The surface in question, on a carboxypeptidase-like protein from Flavobacteriaceae, was a patch of beta strands with a little adjoining loop. It mixed small polar side chains with hydrophobic and charged ones, and the binder was a 124-residue nanobody. None of these binders was made or tested, so every structure and outcome below is a prediction.

Target sequence: MRYLTVLVFILFSGFCFSQNNGSIQGIVLDGEINDEPLMYANVFIEGTTVASSSDENGLFYFQNLADGNYTLVYSFAGYETKKLNVKVASSQKTSVSVSLSARTISFTDSSSLIKSEKGKD

Starting nanobody: QVQLQESGGGLVQAGGSLRLSCAASGRTAKLIAMGWFRQAPGKEREFVAAIETLDNTRYDADSVKGRFAISRDNAKNTVYLQMNSLKPEDTAVYYCAAGRDGDGVPTAGYYDYWGQGTQVTVSS

The two are predicted to dock like this:
């Protein structure tokens, strides 16, 4: 009699684990090429080891997420890193888009040198 | 940076059909959702239908469910609203709207870009 009651309580506690079913889908775009899809961009959830990368259509996915606010960090070699906050709810899909731009390299020192050394031409 | 151009509005008899089109131009790849709102004289703007661009998930207002169908031509960045079995209560200005970010819910605050609107008039 007592062992059956304990077994029933254990079975009921198992049903509470399904609340991690939120998801994120998104697209990463190349701002340098008219927002064409950006393949191989890294996307990770800040403060975690959870990461994804964009595919040939620029798409990425995260699944099995608990309710909450997440910060997605988008990076690609030679491009400026962006962070975006995303709100996730159970049993819902959250859709986002981001456009990344290349870093600007300053040549201020080179510019000065070229102007003063023009004699080669 | 995104422009929306509506077309297809006009005068139609009750029970008739119209097809609205909305073409998006500019930096359209950022658009996550496109849809339609309508506003009748003296009423608040209300949601009609929307479609998500990544997976074509569709949303309909209960008042138009089964009569209106939203669809999208991915190659042309164009959405269509097929309106069948039109009623005088469908008379309104129909606005195309498009959103860049968010969770894709069919609320006006989600949408960053709006067209100028096209008049639909349904006579009895």

Numbering runs sequentially along each chain, with no antibody scheme. Each mutant was built on the running best and compared with it. At first that was the starting nanobody, which had no reliable modelled pose on the target.

The first mutant combined I32T in CDR1 with L54P in CDR2, and neither old residue had contacts that could be assigned. Honestly, it looked like a step backward in the predictions. It found no dependable pose either, so there was no interface to explain the drop.

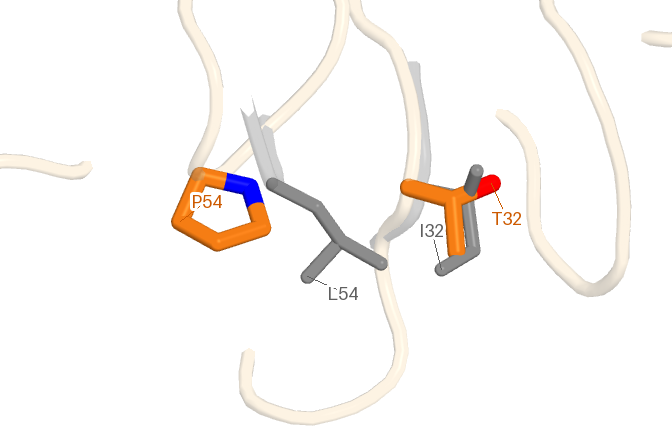
I32T and L54P, with the old binder laid onto the new pose, old side chains gray and new ones orange; target residues, blue in these close-ups, are too distant to appear here. Here and below, any dashes link polar atoms that lie close in one sampled model; the description keeps to bonds found in a majority of the models.

Next, I32T was paired with T57W in CDR2, again with no known contacts to lose. All told, this variant was predicted to bind more weakly. Its placement remained uncertain, and the two mutations could not be judged separately.

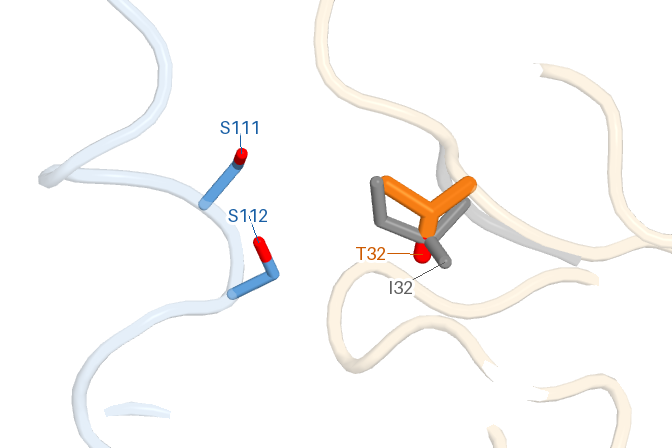
I32T, with the old binder laid onto the new pose, near target Ser111 and Ser112.

G102S added a small hydroxyl side chain at a CDR3 glycine that likewise had no assignable partner. The modelling made it a likely better binder, and it became the running best. There was now a credible pose, in which Ser102 paired backbone to backbone with target Ser95 and made a further hydrogen bond to that residue's main chain. Serine is less flexible than glycine, so it may have helped hold the loop against the strand.

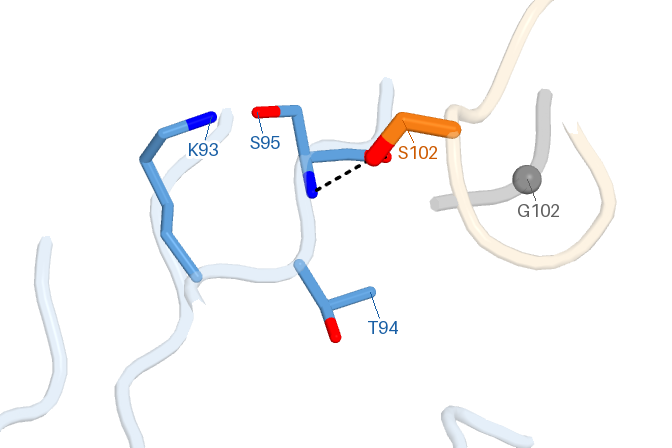
G102S beside target Lys93, Thr94 and Ser95.

Then came K30T in CDR1 with D103E in CDR3. Lys30 had a backbone hydrogen bond to target Ser97, while Asp103 only grazed target Lys87 and Thr94. Honestly, this looked like an improvement in the predictions, and both mutations were carried forward. Thr30 kept the Ser97 bond, and Glu103 lay against Lys87, plausibly thanks to its extra methylene. Elsewhere, binder Arg27 traded contact with target Asn34 for a hydrogen bond to Ser99, and binder Arg100 lost its backbone bond to Ser97. Neither mutation could take sole credit.

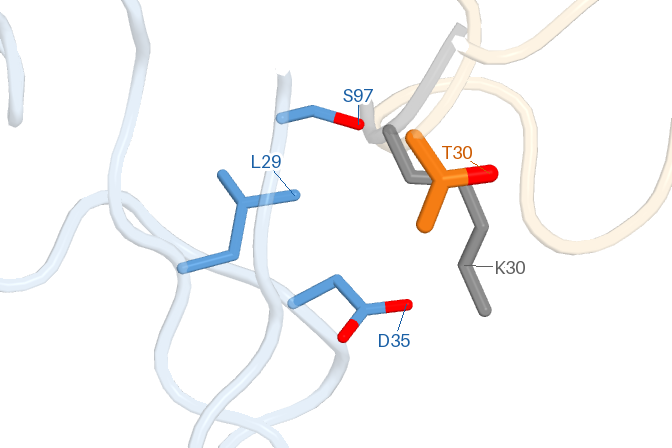
K30T with target Leu29, Asp35 and Ser97.

R100K swapped one positive side chain for another in CDR3, where the arginine only brushed target Val96 and Ser97. All told, predicted binding was about the same, and the mutation was not kept. Lys100 made a main-chain hydrogen bond with Ser97, but that needs no particular side chain and brought no clear gain.

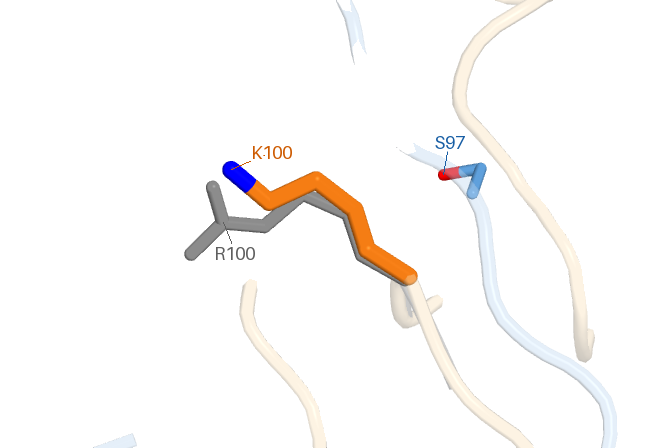
R100K next to target Ser97.

L54T and T57D changed CDR2 together. Leu54 had rested on target Gln25, Gly26 and Ile27, whereas Thr57 hardly reached Lys93. The result was likely a far poorer binder than the running best, with no reliable pose. Glycine leaves room for a neighboring side chain to sit close to a strand, and threonine may have covered that spot less well than leucine. The new charge at 57 could also have contributed.

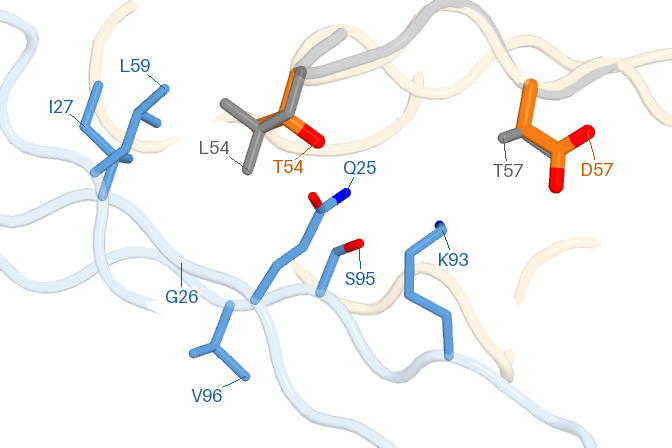
L54T and T57D, laid onto the earlier pose, with target Gln25, Gly26, Ile27 and Lys93.

Another mutant joined I32M to E103D. Ile32 had sat across target Ser95, Val96 and Ser97, and Glu103 against Lys87. Honestly, it looked like a big step backward in the modelling, and no trustworthy pose remained. Aspartate at 103 had been compatible with a pose earlier, which cast suspicion on the flexible methionine, though this pair could not prove it.

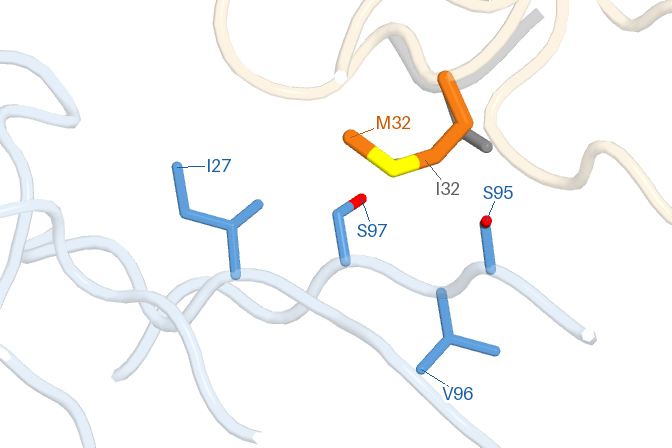
I32M with target Ile27, Ser95, Val96 and Ser97.

L54E and D101L altered the leucine over target Gln25 to Ile27 and a CDR3 aspartate that skimmed Ser95 and Val96. All told, the variant was predicted to bind much more weakly, and it could not be placed with confidence. Burying a carboxylate where leucine had been would probably be costly, but the effect of Leu101 could not be separated out.

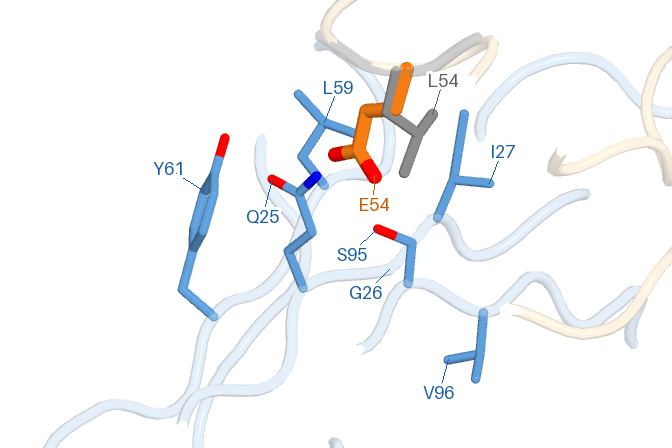
L54E, laid onto the earlier pose, with target Gln25, Gly26, Ile27, Leu59 and Tyr61.

I32L with L54W kept both positions hydrophobic while reshaping the side chains that lay on target Ser95 to Ser97 and Gln25 to Ile27, respectively. This was likely a much poorer binder than the running best, again without a settled pose. Hydrophobicity alone was apparently not enough. Leucine branches differently from isoleucine and tryptophan is far bulkier than leucine, so either could have spoiled the fit.

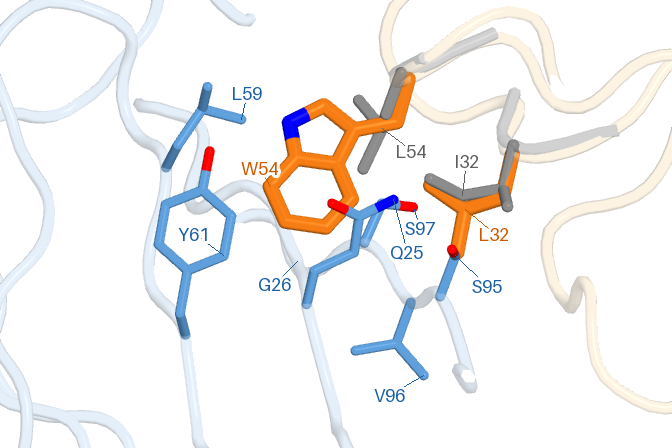
I32L and L54W, laid onto the earlier pose, with target Gln25, Gly26 and Ser95 to Ser97.

D55W replaced a CDR2 aspartate that hydrogen-bonded to target Gln25 and formed a salt bridge with Lys93. Honestly, the prediction looked like a step backward. Trp55 still bonded to Gln25 and leaned on both residues, but the pose shifted. Binder Glu52 also lost its own salt bridge to Lys93 while gaining contact with Ser95. The added bulk apparently did not make up for leaving that lysine without either acidic partner.

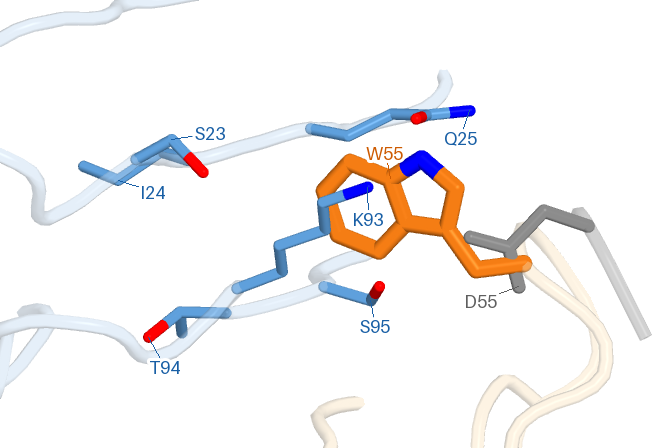
D55W with target Gln25, Lys93 and their strand neighbors.

I32S, on its own, put a small polar residue in place of the isoleucine spanning target Ser95 to Ser97. All told, predicted binding was far weaker, with no dependable pose. Here the loss could be pinned on position 32. Together with the methionine and leucine mutants, it suggested a need for isoleucine's particular bulk and beta-branched shape.

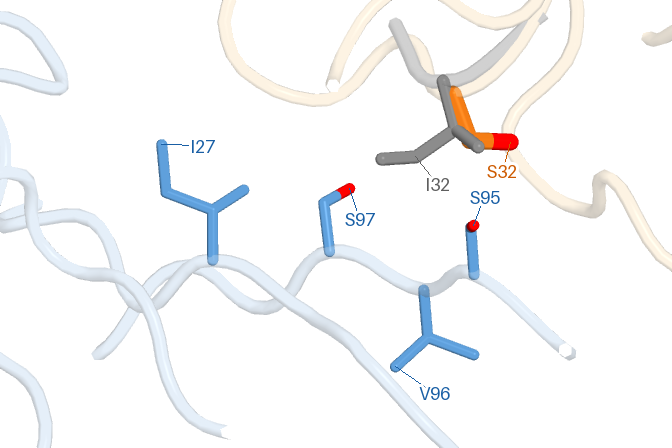
I32S, laid onto the earlier pose, with target Ile27, Ser95, Val96 and Ser97.

E52H changed the CDR2 glutamate that made a salt bridge with target Lys93 and a hydrogen bond to Ser95. That gave a likely far poorer binder than the running best, and its placement became unreliable. Histidine brings a rigid, mostly uncharged ring, which may have been a poor substitute for a carboxylate in this polar spot.

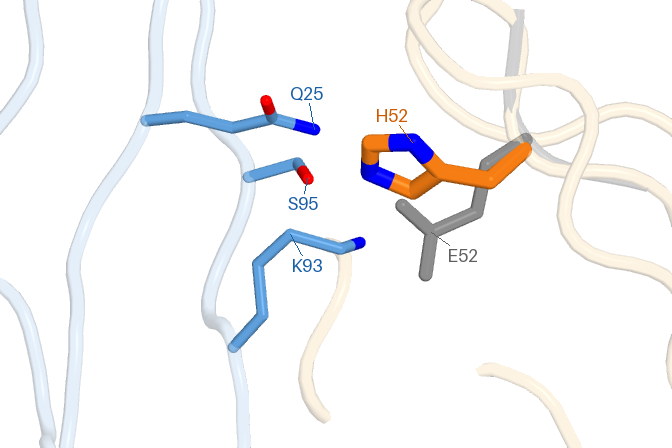
E52H, laid onto the earlier pose, with target Gln25, Lys93 and Ser95.

E52D shortened that same glutamate, with its links to target Lys93 and Ser95, by one carbon. Honestly, it looked like an improvement in the modelling, and it became the running best. Asp52 kept the Ser95 hydrogen bond but gave up the salt bridge, while binder Thr30 gained contact with target Leu29. The bridge from 52 was therefore dispensable, and a compact acid may simply have let the binder seat better.

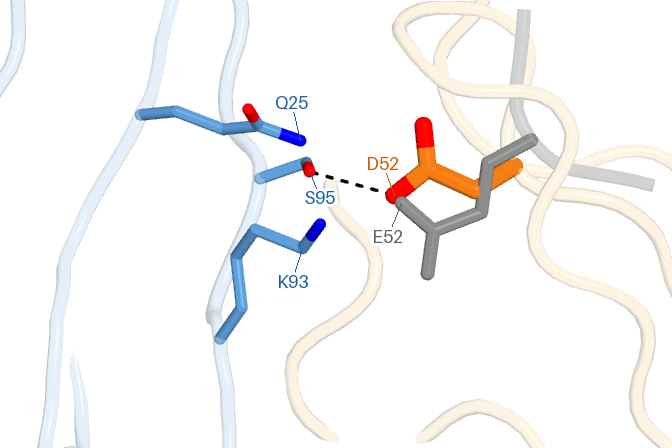
E52D with target Gln25, Lys93 and Ser95.

E103R reversed the charge of a residue that by then both lay against target Lys87 and hydrogen-bonded to its backbone. All told, this variant was predicted to bind more weakly. Arg103 bonded to the backbone of target Asn85 instead, and the Lys87 contacts were gone, plausibly because the two positive side chains repelled each other.

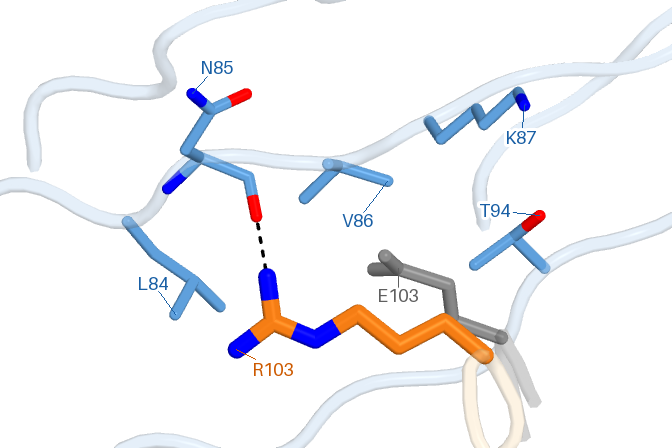
E103R with target Asn85, Val86, Lys87 and Thr94.

D101E lengthened the aspartate that now rested against target Val96. It came out likely on par with the running best and was not kept. Glu101 made the same Val96 contact, while binder Glu103 picked up target Thr94 and lost its bond to the Lys87 backbone. A longer acid seemed to offer nothing extra.

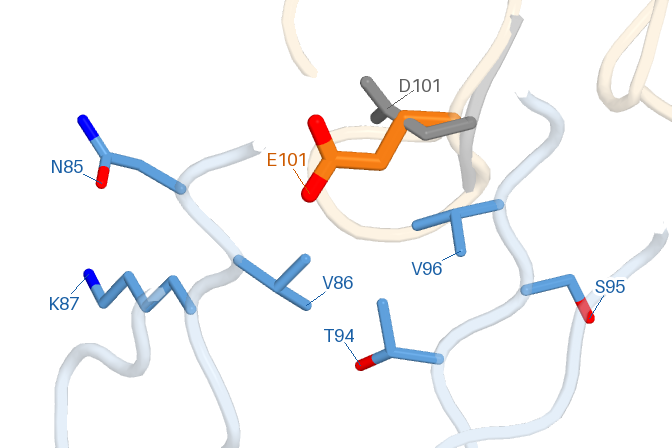
D101E with target Lys87, Thr94, Ser95 and Val96.

R100K returned alongside D101S. Arg100 had by now regained its backbone bond with target Ser97, and Asp101 still touched Val96. Honestly, the pair looked like an improvement in the predictions, and both were carried forward. Lys100 preserved the Ser97 pairing, and Ser101 hydrogen-bonded to the backbone of target Ser95. Serine's hydroxyl can donate a hydrogen bond, which a charged carboxylate cannot. That made it the likelier contributor, although the earlier neutral result for R100K came from a different background.

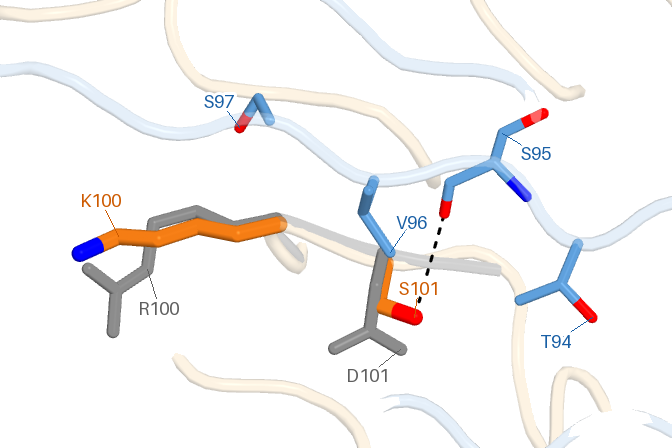
R100K and D101S along target Thr94 to Ser97.

E103W was combined with A108P, both in CDR3. Glu103 had a hydrogen bond to the backbone of target Lys87, and Ala108 had no lasting target contact. All told, the variant was predicted to bind more strongly, and both mutations were kept. Trp103 spread over Lys87, Val88 and Ala89, where its ring could cover nonpolar surface, including the lysine's hydrocarbon stem. Pro108 made no steady contact either but might have stiffened the loop, so the credit could not be divided.

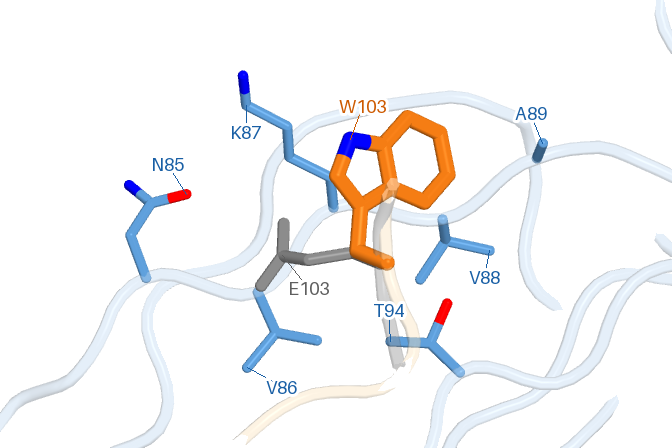
E103W with target Lys87, Val88 and Ala89.

That mutant was the best overall, with a confidently modelled interface and a far better predicted outcome than the start. It carried K30T, E52D, R100K, D101S, G102S, D103W and A108P.

Final nanobody: QVQLQESGGGLVQAGGSLRLSCAASGRTATLIAMGWFRQAPGKEREFVAAIDTLDNTRYDADSVKGRFAISRDNAKNTVYLQMNSLKPEDTAVYYCAAGKSSWGVPTPGYYDYWGQGTQVTVSS

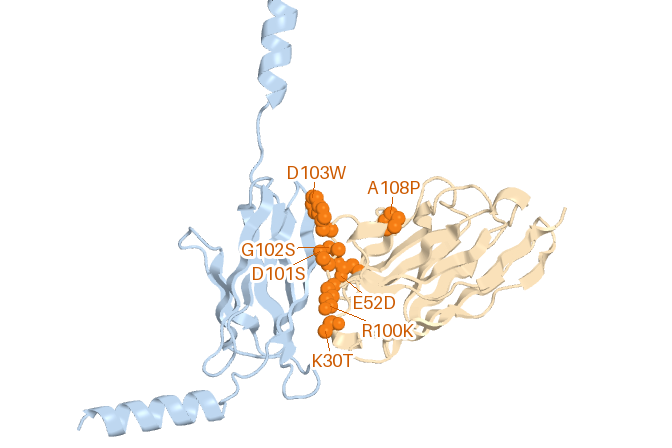
The final complex, with the target pale blue, the binder pale orange and side chains that differ from the start as orange spheres.

For this target, the predictions favored a binder built around the strand from Ser95 to Ser97. Binder Lys100, Ser101 and Ser102 hydrogen-bonded to its backbone, with small polar side chains suiting 101 and 102, while Thr30 added a backbone bond to Ser97. Isoleucine at 32 covered the same stretch, and a short acid at 52 bonded to Ser95. Beside these, the predictions favored leucine at 54 over target Gln25 to Ile27, and aspartate at 55 for Gln25 and Lys93. A broad aromatic at 103 suited target Lys87 to Ala89, though it was only tried with Pro108. Binder Arg27 also engaged target Asp35 and Ser99, and binder Tyr110 bonded to Lys87, but neither was varied.

The clearest things to avoid were serine at 32, histidine at 52, tryptophan at 55 and arginine at 103. Every other replacement of Ile32 or Leu54 also fared worse in the predictions, always as part of a double mutant, so the safer reading was to leave both in place.